Researcher: The target is a thioesterase superfamily protein from Desulfococcus: MEHPEESTAQEFTVDIDVRFRDLDAMGHVNNAVYFTYFEEGRKYFFYHLMQSQSAADFPFILARAECDYRRPIQLADPLSLRMHVSEMGGKSFILTYRLVHREDPSIVFATGKTVQVSYDYANQRTMTTSPEIRAKLAPYTAADAAR

The starting minibinder is: NFFLRVVVEAKAKDGSLILSVEIEYRDDGGNRVRSRFTFRVNADDDDDGDDDDDLFARLALAFNEILEKLARADSPEEMVRAAREAMAELRALQ

This is the structural model for those sequences.
């Protein structure tokens, strides 16, 4: 018997603490800082997957970044960044992000997507995502992402 | 449902790389405002300096520069201004 939640991708979750320096004059997180939160979560995700903090172990370039801002964030908001792979191609994959309230994930501050393209810096060309990386991404990949 | 949407994209087209920024938001009157800026990074081989490294390095710098300039904006209107200025600066370097 399958549990309904087993049909969805596993999410990688990072707690984000709002810093005073993130705020604009209105007391809200500056709009573009949301991309910084996505980047921070992405770095921790890759550290988790590859068990390495070396940037050389992440041969990716960013080809697209998008953010939908749904609710302003204030200093006291406890944030949880939730990520999964929503598409997996031969050379690229899409990370989908939800920035939510840590204690009530139905409160969504933002959603976003980034496209990571595997890149061979030595030969200056895109490359197929390695089988090792693909296998590590698979638990976080939505069931229909290959389509 | 959003009050602001930002998209930064780099993609290849016809032997060139196209960098684009799209910003969509609701203004003070409740109207939906959409601004889109594009910049073409040429990959042509006519230059005597045959360095594909230069093209790719320029794209990576441009993408990051745009994100950094947007990060300093305090409002959607300031984001549009920052994107316009960043694109103008990139065009002037061509």
């Amino acid at each position: 018997m399958e549990h309904p939640e087993e049909s969805t991708a596993q999410e990688f979750t990072v707690d984000i603490d709002v810093r005073f320096r993130d705020l604009d004059a209105m007391g809200h997180v500056n709009n573009a800082v949301y991309f910084t939160y996505f980047e921070e979560g992405r770095k921790y995700f890759f550290y988790h997957l590859m068990q390495s903090q070396s940037a050389a172990d992440f041969p990716f370039i960013l080809a697209r970044a998008e953010c939908d801002y749904r609710r302003p964030i204030q200093l006291a908001d406890p944030l949880s960044l939730r990520m999964h792979v929503s598409e997996m191609g031969g050379k690229s994959f899409i990370l989908t992000y939800r920035l939510v309230h840590r204690e009530d994930p139905s409160i969504v501050f933002a959603t976003g997507k980034t496209v990571q393209v595997s890149y061979d810096y030595a030969n200056q060309r895109t490359m197929t995502t390695s089988p090792e990386i693909r296998a590590k991404l698979a638990p976080y990949t939505a069931a229909d992402a290959a389509r | 449902n959003f009050f602001l949407r930002v998209v930064v994209e780099a993609k290849a087209k016809d032997g060139s790389l196209i960098l684009s920024v799209e910003i969509e938001y609701r203004d003070d009157g409740g109207n939906r405002v959409r601004s889109r800026f594009t910049f073409r990074v040429n990959a042509d081989d006519d230059d005597d300096g045959d360095d594909d490294d230069d093209l790719f390095a320029r794209l990576a710098l441009a993408f990051n520069e745009i994100l950094e300039k947007l990060a300093r904006a305090d409002s959607p209107e300031e984001m549009v201004r920052a994107a316009r200025e960043a694109m103008a600066e990139l065009r002037a370097l061509q």

Where do they meet?

Modeller: The binder's first strand pairs with the target's strand from A63 to Y69. Its first helix lies against target I61, L62 and Y119, and its second reaches target N31 and A32. All structures and binding outcomes here are computed, not measured.

Researcher: Is the E9F mutant predicted to be a stronger binder?

Modeller: No, far weaker. Binder E9, in the pairing strand, packs against target R64 and forms a salt bridge with it. Phenylalanine cannot supply that charge, a plausible reason why no reliable complex emerges.

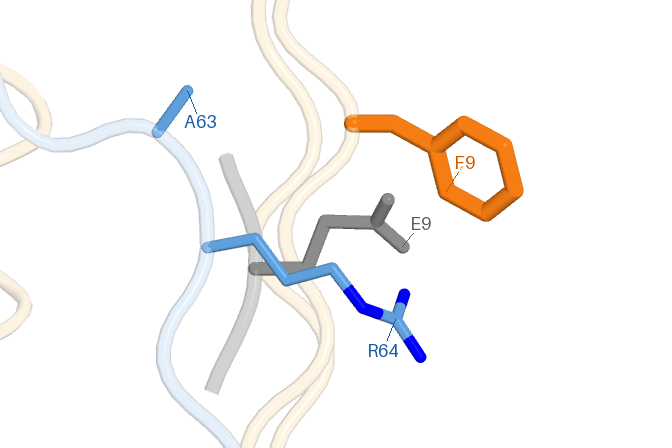
E9F near target A63 and R64, with the old side chain gray, the new one orange and the target's residues blue. Here and below, any dashes link polar atoms that lie close in one sampled model; only those that persist from model to model count as bonds in the text.

Researcher: Give a predicted verdict on A60L: tighter, looser or the same?

Modeller: Tighter, so it becomes the incumbent. Binder A60, in the first helix, has no steady contact, whereas leucine reaches target I61 and A63, probably filling a hydrophobic gap. Along the helix, A57 now meets target Y119, N64 hydrogen-bonds to the target's L62 backbone, and L67 meets target A65. Binder V6 loses target Y69, and binder D53 loses target Q124.

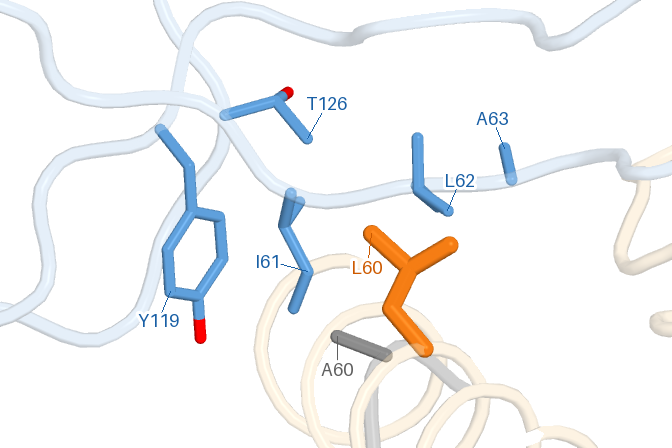
A60L among target I61, L62, A63, Y119 and T126.

Researcher: With F56Y+F63L+L70I+L93Q, would the modelled complex be more or less stable?

Modeller: More stable, and all four swaps carry forward. In the binder's first helix, Y56 rests on target T126, which phenylalanine only grazes. L63 keeps target L62 and A63 but gives up R64. Positions 70 and 93 make little or no contact either way. Binder A57 adds a backbone hydrogen bond to target Y119 and contact with R125, while binder L60 reaches target V117. The helix may sit more snugly, but no single swap can be credited.

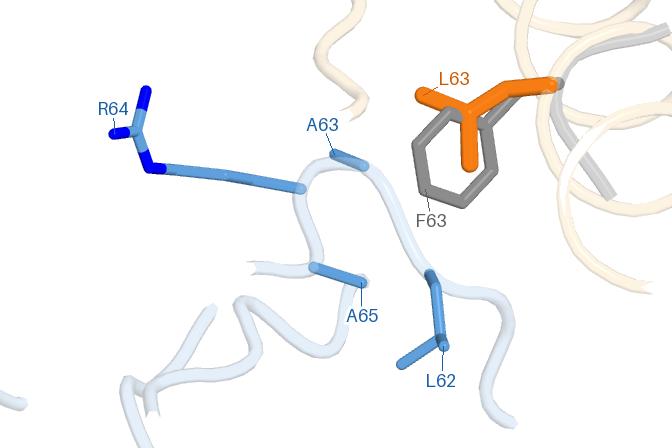
F63L beside target L62, A63, R64 and A65.

Researcher: Is predicted binding diminished in the D54E mutant?

Modeller: No, it is about the same, and the incumbent stays. Binder D54, in the first helix, forms a salt bridge with target R125 that the longer glutamate fails to keep. Binder A57 also loses target R125 and its hydrogen bond to Y119, and binder L60 loses target V117. These contacts appear dispensable.

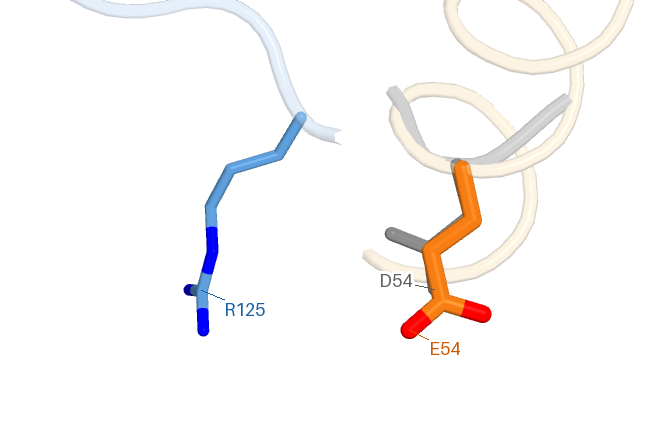
D54E beside target R125.

Researcher: Is R5F+L61I+A71M+P76N expected to bind more strongly?

Modeller: No, about as well, so nothing is kept. The binder's strand loses R5's salt bridges to target E66 and D68, and F3's backbone bond to target Y69. Binder I61 keeps target I61 and Y119 but drops Q124. In return, binder M71 packs against target F35, T36 and E39, and binder N76 hydrogen-bonds to target N31. These helix gains may offset the losses.

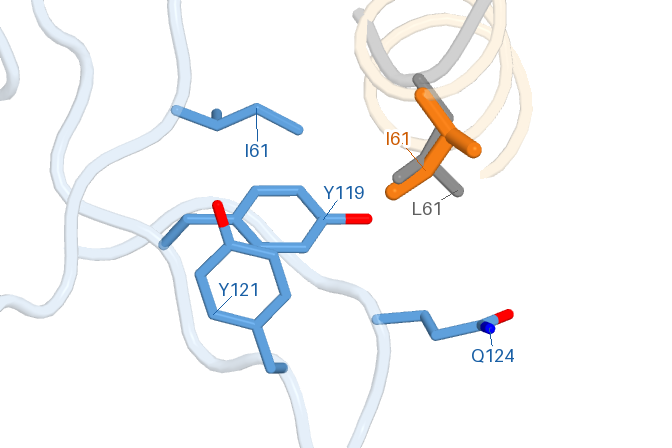
L61I among target I61, Y119, Y121 and Q124.

Researcher: What is the predicted verdict on L4Y+E9F+A10Q+L63R?

Modeller: Much looser, with no dependable placement on the target. In the incumbent, binder L4 lies against target N31 and Y69, A10 pairs with target A63, and L63 covers target L62 and A63. Arginine would bring charge to that nonpolar patch, but E9F is very costly alone, so the other swaps cannot be judged.

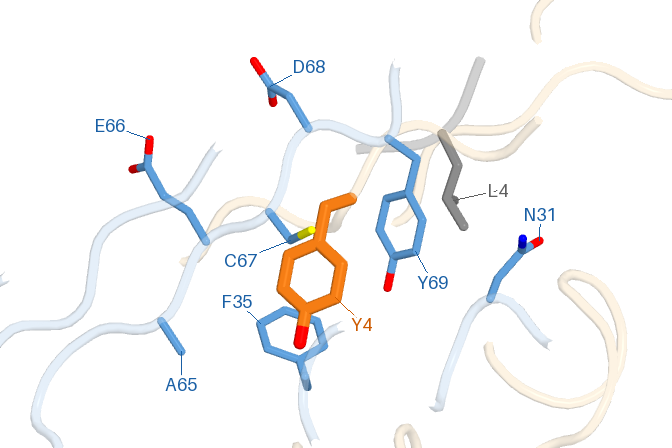
L4Y near target N31, F35 and the stretch from A65 to Y69.

Researcher: Would F3Q+L4N+R5Q+E9D make the modelled complex more or less stable?

Modeller: Less stable. Binder F3 spreads across target Y69, R70, R71 and P72, while glutamine only brushes Y69. Binder N4 keeps its backbone bond to target Y69 but loses N31, and Q5 trades salt bridges for a hydrogen bond to target D68. Binder D9 still bridges to target R64, so reduced packing at the strand's start is a likelier cause.

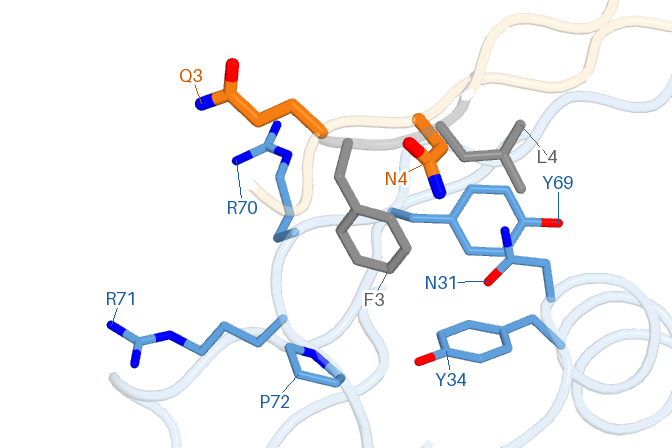
L4N and F3Q near target N31, Y34 and the stretch from Y69 to P72.

Researcher: Does E9V+L61Y+D74N+M79N diminish predicted binding?

Modeller: Yes, severely, and the model cannot settle on a complex. Valine removes the charge facing target R64, and asparagine replaces binder M79, which rests on target N31 and A32. Binder L61 normally touches target I61, Y119 and Q124, while D74 just skims target N30. The lost acid is a suspect, though nothing isolates it here.

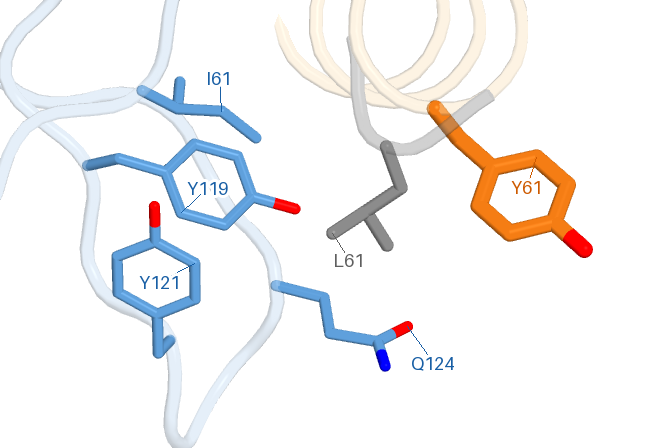
L61Y among target I61, Y119, Y121 and Q124.

Researcher: Is A10R a stronger binder in the predictions?

Modeller: No, far weaker, with no credible pose. Binder A10 makes a backbone hydrogen bond to target A63. Arginine could make that too, so the contacts don't explain the result; its bulk or charge may not fit there.

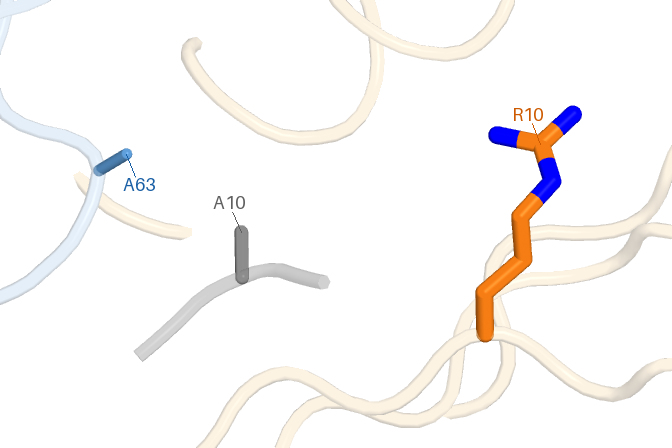
A10R beside target A63.

Researcher: Tighter, looser or the same for L67I, as modelled?

Modeller: About the same, and it is not adopted. Binder L67, in the first helix, touches target F35 and A65; isoleucine touches target L62 instead. Binder L60 loses target V117, and binder L63 loses target L62. This nonpolar patch seems to accept either shape.

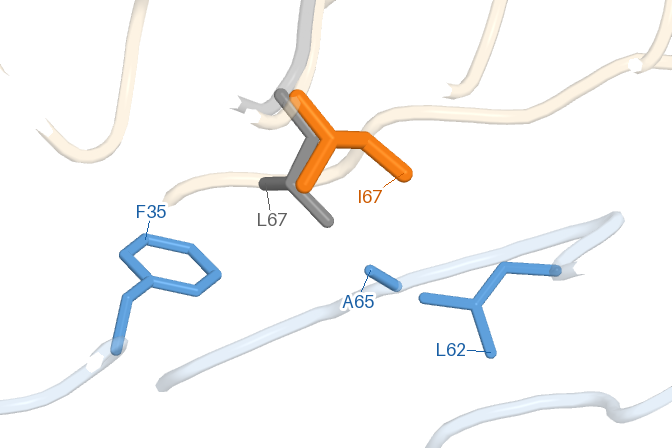
L67I among target F35, L62 and A65.

Researcher: With V6Y+L61Y+L63V+R72V, is the computed complex more or less stable?

Modeller: About equally stable, so the incumbent holds. Binder Y6 keeps valine's backbone bond to target C67 and contact with F35, adding packing on C67 and Y69. Binder Y61 retains target I61 and Y119, the smaller V63 hardly reaches target L62 and A63, and position 72 stays marginal. The binder also loses its hold on target R125. Extra strand packing may compensate for a looser helix.

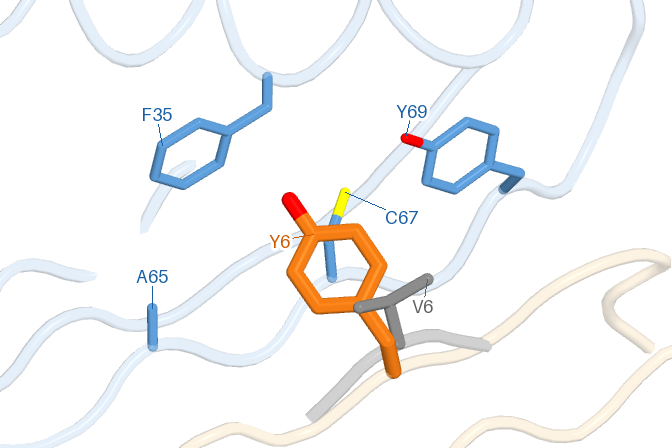
V6Y among target F35, A65, C67 and Y69.

Researcher: Is expected binding diminished by F2L+L4K+V6E+L60F?

Modeller: Yes, greatly, leaving no trustworthy pose. Binder L4 and V6 normally cover target Y69 and F35, and charges probably suit that aromatic surface poorly. Phenylalanine might also crowd binder L60's place against target I61, A63 and V117, and binder F2's contact with target D68 may suffer. The effects cannot be separated.

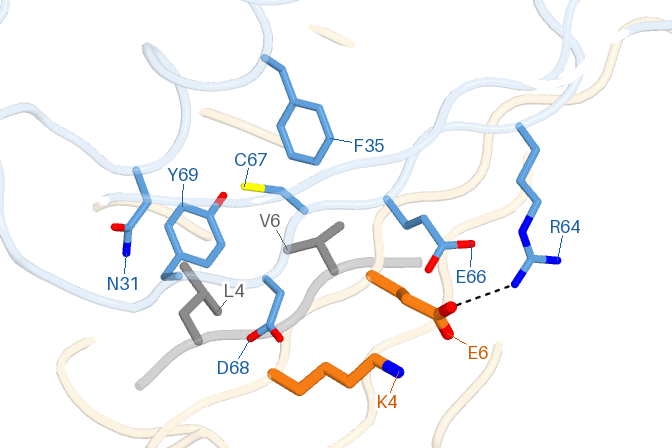
V6E and L4K near target N31, F35, R64 and the stretch from E66 to Y69.

Researcher: Is V6P predicted to bind more strongly?

Modeller: No, far more weakly, with no convincing complex. Binder V6 touches target F35 and pairs with the backbone of target C67. Proline has no amide hydrogen and distorts strands, so it probably breaks a pairing that even bulky tyrosine preserves.

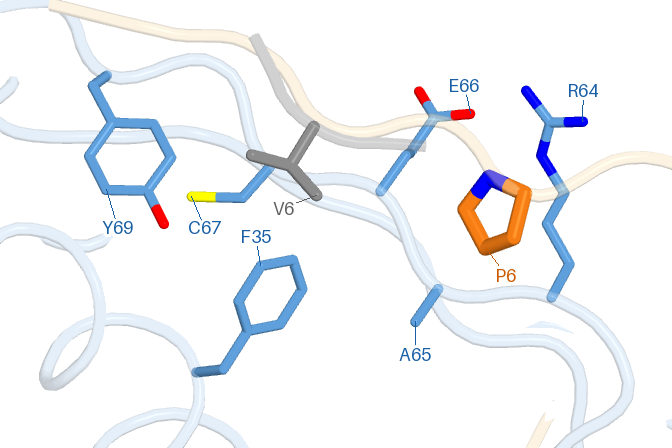
V6P near target F35, R64, A65, E66, C67 and Y69.

Researcher: What is the modelled verdict on V7I+L60I+L63H+N64Q?

Modeller: Much looser. Binder I7 still touches target E66, but the first helix loses much of its grip. Binder I60 keeps only target I61, H63 keeps only target L62, and Q64 loses asparagine's packing and its hydrogen bond to the target's L62 backbone. Contacts with target R125 go too. The helix swaps are the likely cause, individually or together.

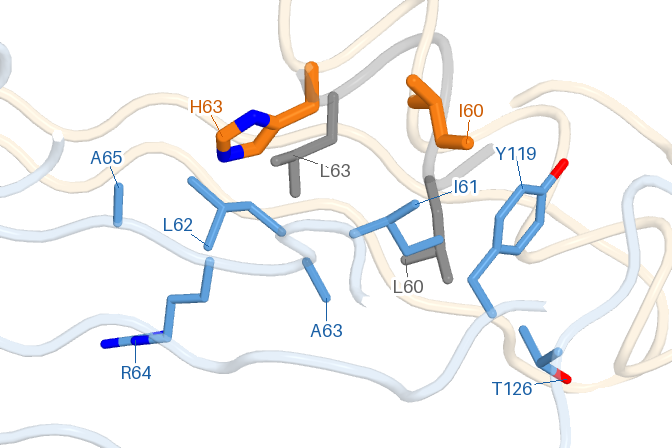
L60I and L63H near target I61 to A65, Y119 and T126.

Researcher: Would N1Y+V8Y+A57Y+L61T make the predicted complex more or less stable?

Modeller: Far less stable, with no well-defined pose. Binder V8 pairs with target A65, and A57 sits against target Y119 and R125, so tyrosine could crowd either spot. Threonine offers less nonpolar surface than binder L61 for target I61 and Y119, while binder N1 scarcely meets target R70. No one swap can be blamed.

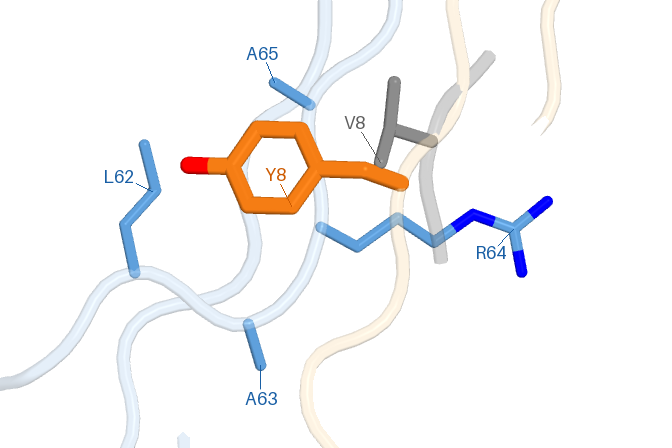
V8Y beside target L62, A63, R64 and A65.

Researcher: Which design is best overall?

Modeller: The one carrying F56Y+A60L+F63L+L70I+L93Q, predicted to bind far better than the start: NFFLRVVVEAKAKDGSLILSVEIEYRDDGGNRVRSRFTFRVNADDDDDGDDDDDLYARLLLALNEILEKIARADSPEEMVRAAREAMAELRAQQ

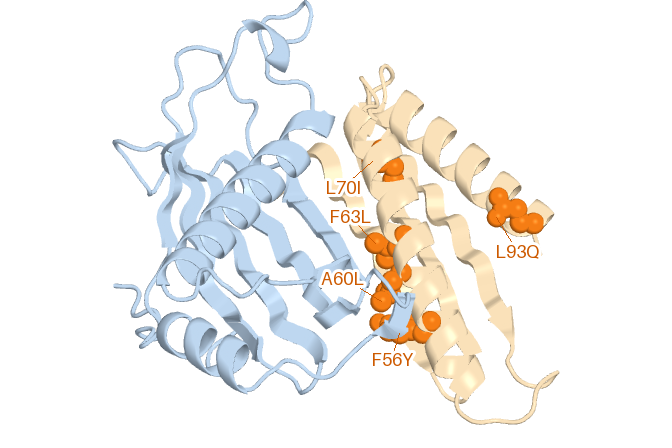
The final complex, with the target pale blue, the binder pale orange and side chains that differ from the start as orange spheres.

Researcher: What does this target want from a binder?

Modeller: The predictions favor an unbroken strand paired with target A63 to Y69. That strand does best with hydrophobic side chains at binder positions 3, 4 and 6, an acid at 9 facing target R64, and alanine at 10.

On the helix, they favor leucine at binder 60, the only gain traced to a single swap. Nonpolar residues at 61, 63 and 67 cover the patch around target I61, L62 and F35, and asparagine at 64 bonds to the target's backbone. The salt bridge to target R125 looks optional.

They argue against proline at binder 6, phenylalanine at 9 and arginine at 10. Less certainly, since these swaps come in groups, they discourage polar or charged residues at 3, 4, 6 and 63, and bulky ones at 8 and 57.